# Nanobody mutations against ribosome-binding factor A

The target is ribosome-binding factor A from Bacteroidota.

Target sequence: MESRRQQKVASLLKDSMATYFMKKHGDFLGNRVLVSILSVSVTPDMGFARFYVSFLPDKEKQAMVDALNANVRKIRADIAKDLRHALRVIPVIEFYLDDSIAHASHMEELFKKLREEGEL

Starting nanobody, numbered sequentially along the chain: QVQLVESGGGLAKPGGSLRLSCVATGTRGFINGMGWYRQAPGKDRELVAEIFSNGGINYADSVKGRFTISRDDAKNAVYLQMSDLKSEDTAVYYCNIYKLYLISGSILGVDYWGQGTRVTVSS

Computed backbone of the complex, before any changes:
């Protein structure tokens, strides 16, 4: 069971990275490729953070996750600017594929939430 | 409610020029992509040009060197300068914006479309 601190750090990292991908998604992949962060796991010592991601379209998903990891030092540096007031040290970051949820069903659920919130 | 207002279409002679404009209203914040598509009678809608917030630009091969896309983020506007017009450029031109939404760590991309502006190139 993750500690309260691990959960708080994971949530901060997830939110910061998702916002970053909103703005910079085209820099690493294609401008029409979407990256979603499904979960973040942080080690007890706060030294490492694992980001479990999915892509839409997912045709070349392994190449896409490899591209994210190839750029991870830049990505970490960029999000550190937003997080340095909340975290003294940013964990080492690594991206992993997460294919456990059917993508179409996940997208339908998110569209429903967006409509209920009046964004569409 | 997002609305796209297109202008600048009309009649041109071969070799002539037109400038299309489109302004997005009813949305706040970041617009990731802006562009123009066209549809000639009996054909599928095709990309003409698109420009992204990161500076990426794509043109259809048939318009490279003749058309120029630009955007003005302060006005939420996208422009298409069409030069050296040809009869095959005759179509309805549709403004497009591509906007991302974030919910629970997931990113959704949504395309919005204008009603279209007619461009006719004839001798």
């Amino acid at each position: 069971m993750e500690s309260r601190r691990q959960q708080k750090v994971a949530s901060l990292l997830k939110d910061s990275m998702a916002t970053y991908f909103m703005k910079k998604h085209g820099d690493f992949l294609g401008n029409r490729v979407l990256v979603s962060i499904l979960s973040v796991s942080v080690t007890p010592d706060m030294g490492f953070a694992r980001f479990y991601v999915s892509f839409l379209p997912d045709k070349e998903k392994q190449a896409m996750v490899d591209a994210l990891n190839a750029n991870v030092r830049k990505i970490r540096a960029d999000i550190a600017k937003d997080l340095r007031h909340a975290l003294r040290v940013i964990p080492v970051i690594e991206f992993y594929l997460d294919d456990s949820i059917a993508h179409a069903s996940h997208m339908e659920e998110l569209f429903k939430k967006l409509r209920e919130e009046g964004e569409l | 409610q997002v609305q796209l207002v297109e202008s600048g279409g009309g009649l041109a002679k071969p070799g002539g020029s037109l400038r299309l404009s489109c302004v997005a209203t009813g949305t706040r914040g970041f617009i990731n992509g802006m562009g123009w598509y066209r549809q000639a009678p009996g054909k599928d809608r095709e990309l003409v040009a698109e420009i992204f917030s990161n500076g990426g630009i794509n043109y259809a091969d048939s318009v490279k060197g003749r058309f120029t896309i630009s955007r003005d983020d302060a006005k939420n506007a996208v422009y298409l300068q069409m030069s050296d017009l040809k009869s095959e450029d005759t179509a309805v031109y549709y403004c497009n914006i591509y906007k991302l939404y974030l919910i629970s760590g997931s990113i959704l991309g949504v395309d919005y479309w204008g009603q279209g502006t007619r461009v006719t190139v004839s001798s």

All structures and rankings here come from computed predictions, not from measurements of binding.

## K99I

Binder K99, in CDR3, has no stable contact with the target. The mutant ranks higher than the starting nanobody and becomes the reference, which is kept until outranked. I99 makes no stable contact either, but binder L100 and I107 now reach target L34, so the effect may be indirect, through loop shape.

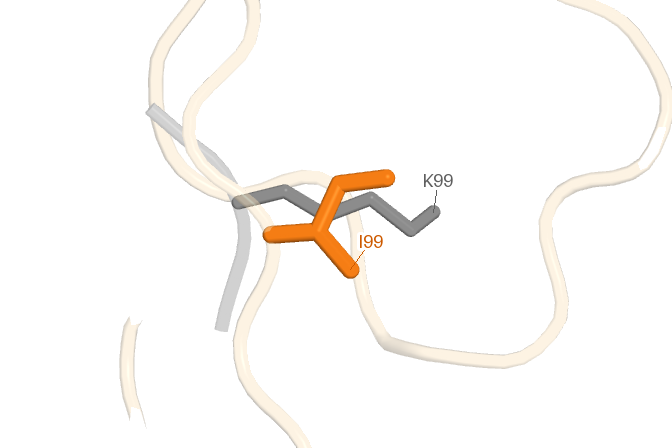
Close-up of K99I, with the old side chain gray, the new one orange, and no target residue (blue in other views) near enough to draw. Dashes in these pictures mark polar contacts in a single prediction; only those that persist from model to model count as bonds in the text.

## F30Y/E50L/S104Y/G105D

Binder F30 rests against target M22 and K23, and E50 forms a salt bridge with target R32. S104 grazes target K14 and I37, while G105 hydrogen-bonds to I37, backbone to backbone. This mutant scores below the reference. Y30 keeps its contacts, Y104 meets target K113, and D105 pairs with K14. These gains may not repay the lost R32 salt bridge and I37 bond.

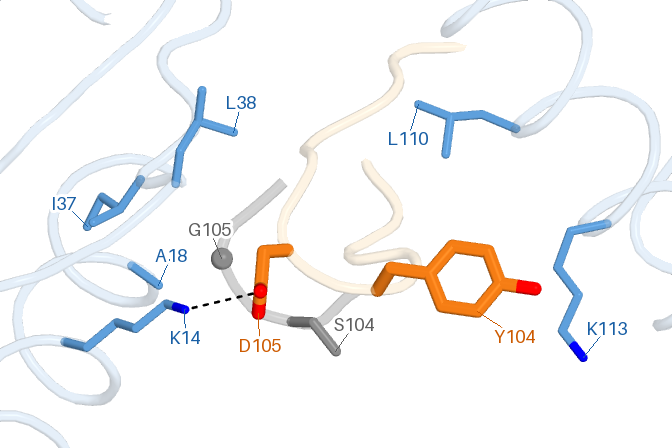
G105D and S104Y near target K14, I37 and K113.

## E50P/F52V/Y98L

Binder E50 and Y98 engage target R32, and F52 lies against target N31. The mutant ranks far worse, and its position on the target is uncertain. Removing a charge and two aromatic rings probably weakens the hold on this target loop, and proline may distort the binder strand.

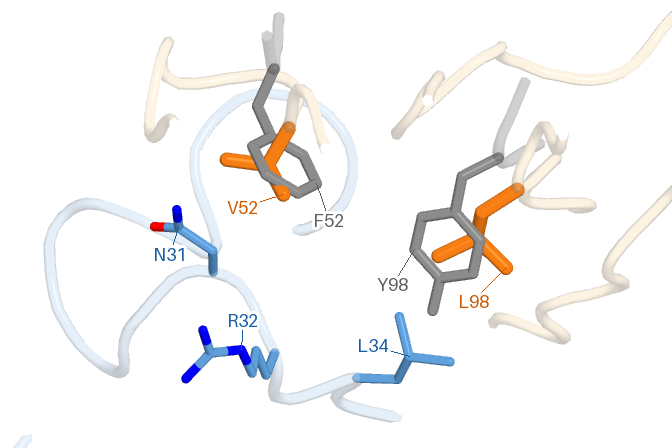
Y98L and F52V beside target N31, R32 and L34.

## N96V/Y98L/G105P/Y112F

Binder N96 brushes target R32, Y98 leans on it, G105 bonds to target I37, and Y112 skims target L120. The result is a poorer predicted binder. F112 settles against L120, but V96 and L98 offer R32 little. P105 touches target L38 and loses the I37 bond, a plausible cost, since proline has no backbone NH to donate.

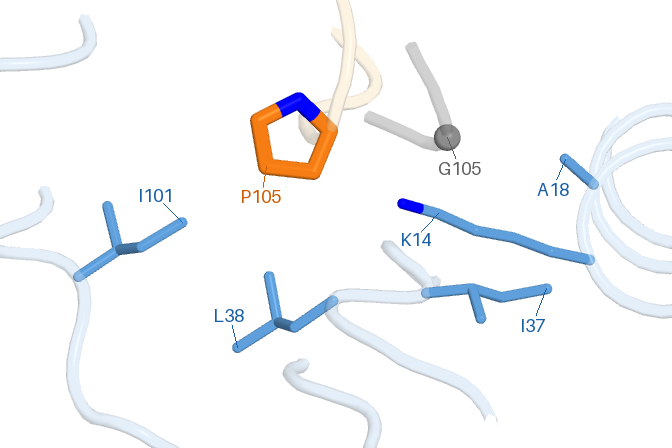
G105P near target K14, I37 and L38.

## F30V/I107Y/G109L

Binder F30 covers target M22 and K23. I107 sits against target F21, M22 and L34, with a backbone bond to S36, and G109 just reaches L34. The mutant scores far below the reference and cannot be placed reliably. Tyrosine and leucine may crowd the hydrophobic patch around L34.

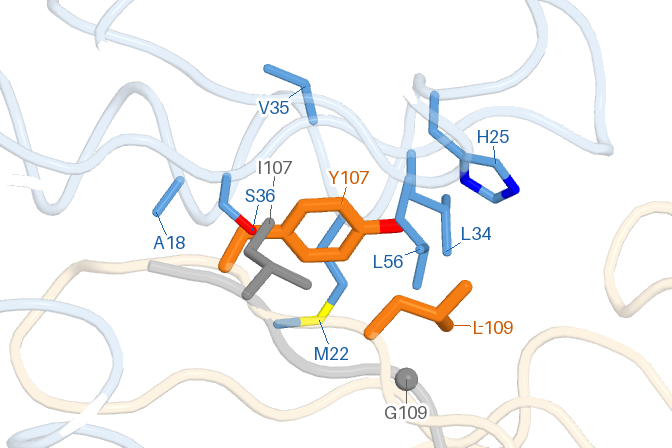
I107Y and G109L near target M22, L34 and S36.

## L102G/S104G/G105S

Binder L102 contacts target A18 and T19, S104 lightly touches target K14 and I37, and G105 bonds to the I37 backbone. This combination ranks lower. S105 keeps that bond and adds another, but G102 and G104 make only glancing contacts. Lost leucine packing and a floppier loop are likely costs.

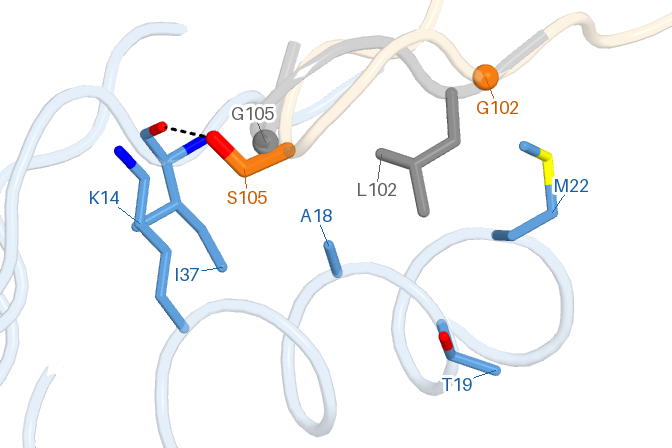
G105S and L102G near target K14, A18, T19 and I37.

## N54F/L102P/G105F/I107W

Binder N54 hydrogen-bonds to target D27 and N31. In CDR3, L102 meets target A18 and T19, G105 bonds to I37, and I107 lies against F21, M22 and L34. The mutant ranks far lower, with no dependable binding geometry. Three bulky rings and a proline may be too much for these closely fitted sites.

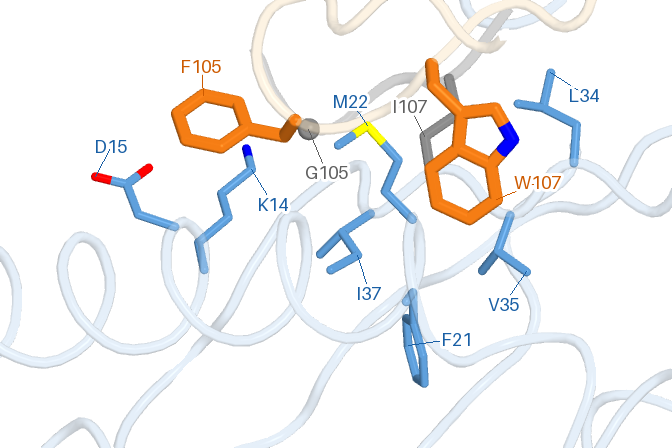
I107W and G105F near target F21, M22, L34 and I37.

## S106V

Binder S106 makes only faint contact with target S36, I37, L38 and M107. The mutant ranks level with the reference and is not kept. Valine fits against target S36 and L110, so a small hydrophobic group seems tolerated, with no clear benefit here.

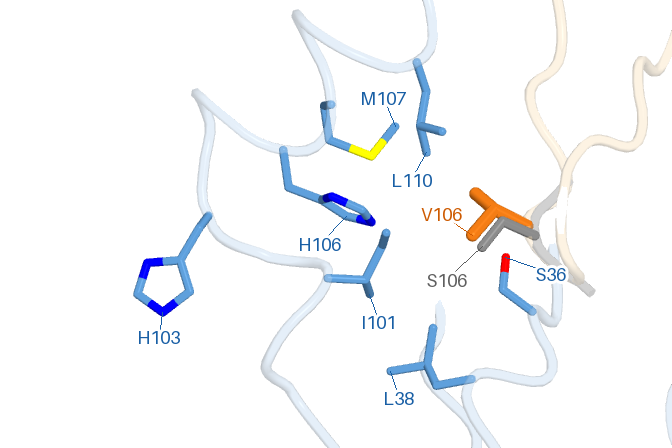
S106V among target S36, L38, M107 and L110.

## F30G/N32Q/S53N

Binder F30 touches target M22 and K23, N32 bonds to the backbone of target N31, and S53 grazes K23. The reference scores above this mutant. Q32 still bonds to N31, but G30 and N53 have no lasting contacts, and binder L100 and I107 lose target L34. Removing the ring at 30 is a likely contributor.

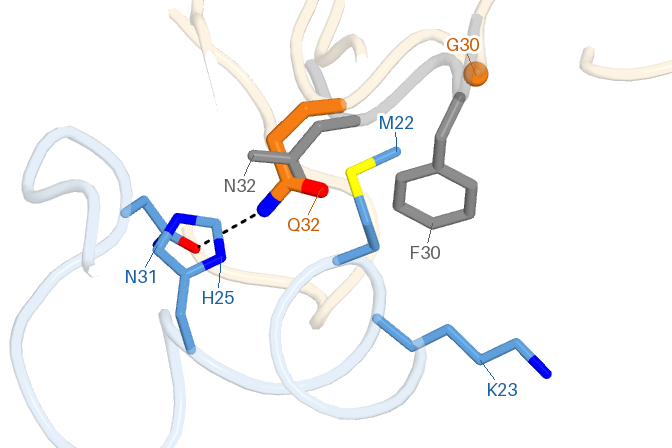
N32Q and F30G near target M22, K23 and N31.

## F30P/Y101D/D111G

Binder F30 lies on target M22 and K23, Y101 has no consistent partner, and D111 forms a salt bridge with target R32. This is a much poorer predicted binder, with no trustworthy placement. The ring at 30 is again gone, and D101 may bring a charge near hydrophobic target F111 and L120.

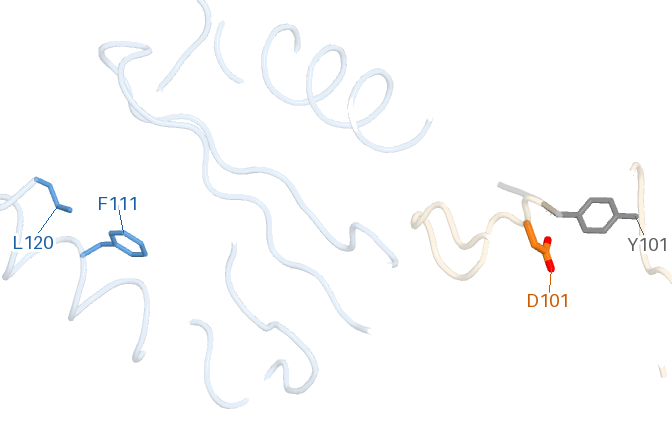
Y101D near target F111 and L120.

## F30Y/G56T/S106R/G109P

Binder F30 contacts target M22 and K23. The other three touch only lightly: G56 at target N31, S106 around S36 and L38, and G109 at L34. The mutant ranks better and becomes the reference. Y30 preserves the ring contacts, T56 bonds to N31, and P109 nestles against L34, perhaps stiffening CDR3. R106 stretches across target S36, L38, H106 and L110, though its positive charge approaches that of K14. No single mutation can be credited.

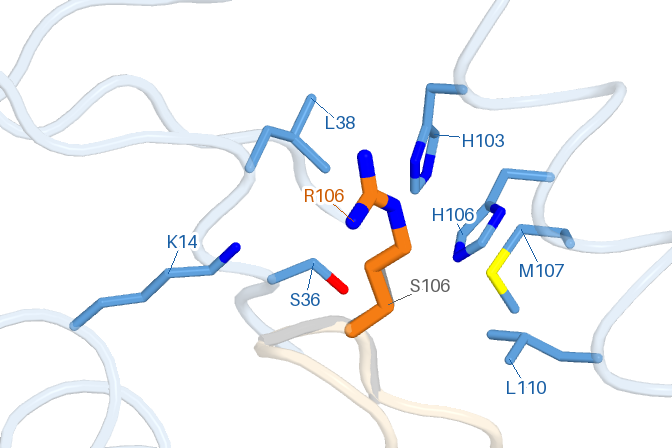
S106R near target K14, S36, L38, H106 and L110.

## T56G/Y98Q/R106V

Binder T56 bonds to target N31, Y98 leans on target R32, and R106 spans target S36, L38, H106 and L110, close to K14. Scoring above the reference, this mutant replaces it. V106 contacts target H103 and L110, and binder N32 gains a bond to target H25. Relief of repulsion from K14 may help. The T56 bond, the Y98 contact and binder D111's salt bridge to R32 all disappear, so none seems essential.

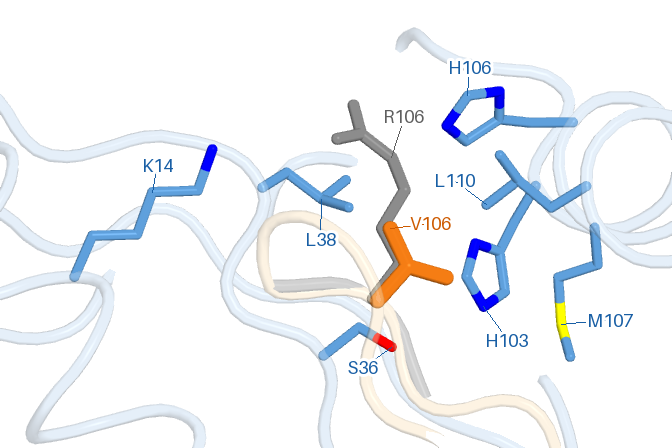
R106V near target K14, H103 and L110.

## F52L/G56S/L108F

Binder F52 rests on target N31, G56 skims it, and L108 fits among target M107, L110, F111 and L114. The mutant ranks worse. L52 and S56 keep similar contacts, but F108 trades L110 and L114 for target E108, and binder R28 loses its salt bridge to target E119. The rigid ring may fit this helical face less well than leucine.

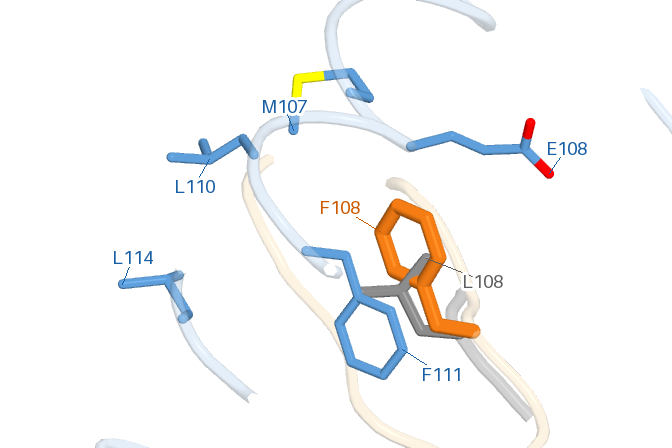
L108F near target M107, E108, L110, F111 and L114.

## N54F/V106M/P109L

Binder N54 bonds to target N31, V106 touches target H103 and L110, and P109 lies against target L34 and L56. This mutant scores far below the reference. F54 touches N31 without a hydrogen bond, and L109 loses L56. M106 contacts more residues, but binder L108 loses target M107 and L110, suggesting that added bulk displaces the loop.

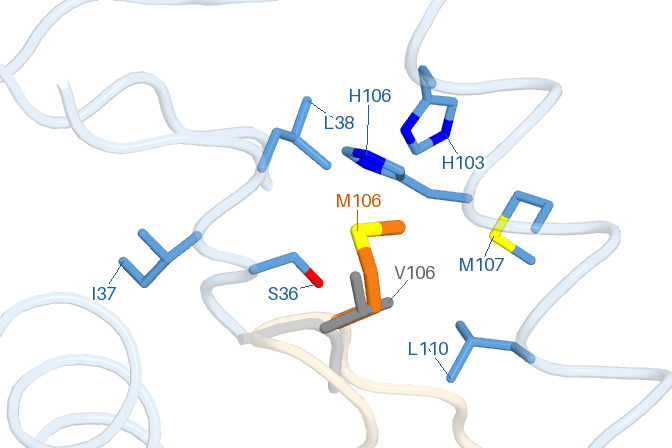
V106M near target S36, L38, M107 and L110.

## G105T

Binder G105 bonds to the backbone of target I37. The ranking is essentially unchanged, and glycine stays. T105 keeps the bond, adds another and touches target K14 and A18, while binder S104 loses its backbone bond to K14. These changes may cancel, and the site evidently has room for a small side chain.

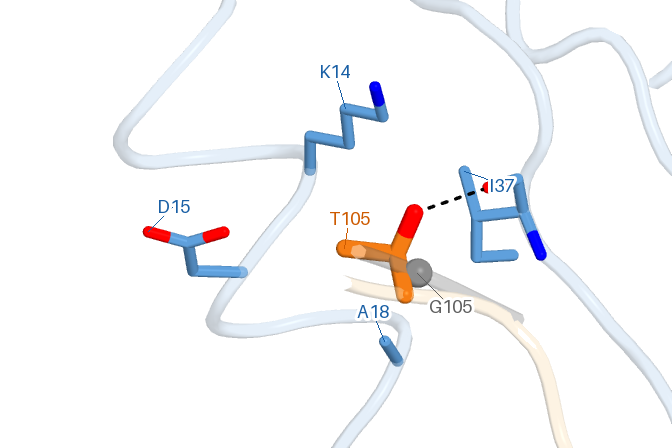
G105T near target K14, A18 and I37.

## N32D

Binder N32 hydrogen-bonds to target H25. Mutant and reference score about equally, so asparagine stays. The similarly shaped aspartate keeps the bond, suggesting that the charge matters little.

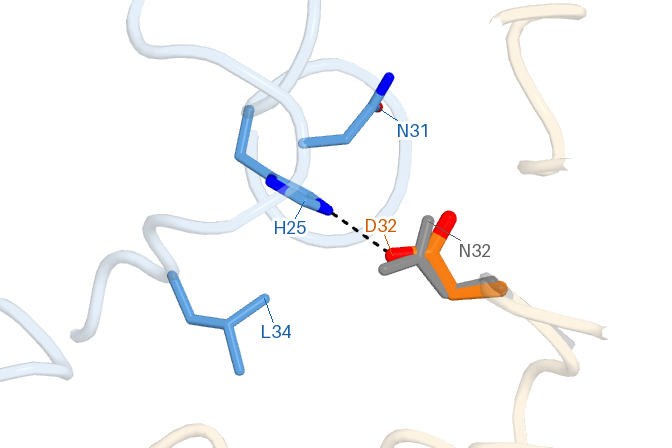
N32D near target H25, N31 and L34.

## The final design and what the target favors

The best design comes from the T56G/Y98Q/R106V mutant and carries F30Y/Y98Q/K99I/S106V/G109P relative to the start. It ranks far higher than the starting nanobody, and its interface is modelled with confidence.

Final sequence: QVQLVESGGGLAKPGGSLRLSCVATGTRGYINGMGWYRQAPGKDRELVAEIFSNGGINYADSVKGRFTISRDDAKNAVYLQMSDLKSEDTAVYYCNIQILYLISGVILPVDYWGQGTRVTVSS

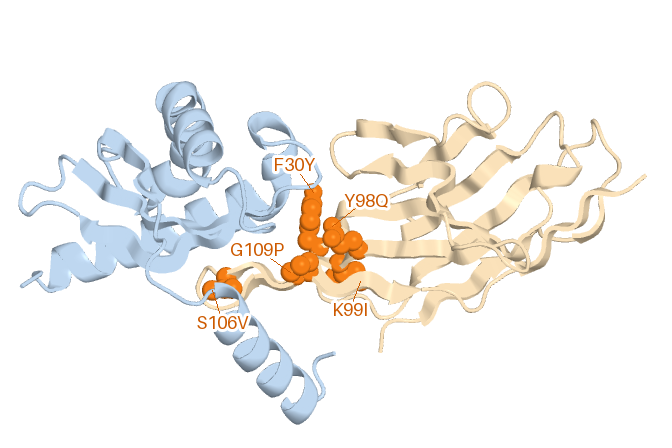
The final complex, with the target pale blue, the binder pale orange, and side chains that differ from the start as orange spheres.

The predictions favor a largely hydrophobic CDR3. Binder L100, L102 and I107 cover the target surface formed by A18, M22 and L34, with P109 against L34 and L56. Binder I103, V106 and L108 meet the target helix around L110 and L114. Binder residues 105 and 107 make backbone bonds to target I37 and S36, and glycine or threonine suits 105. At binder 99, isoleucine is preferred to lysine despite making no stable contact.

Outside CDR3, the better-ranked designs keep an aromatic ring at binder 30 against target M22 and K23, and asparagine or aspartate at 32 for target H25. They also retain binder F52 and N54 at target N31, and E50 paired with target R32.

The predictions disfavor large rings at binder 54, 105, 107 and 108, leucine at 109, proline at 105, and loss of the side chains at 30, 50 and 102. Each of these was tried only alongside other mutations, so the individual warnings are tentative.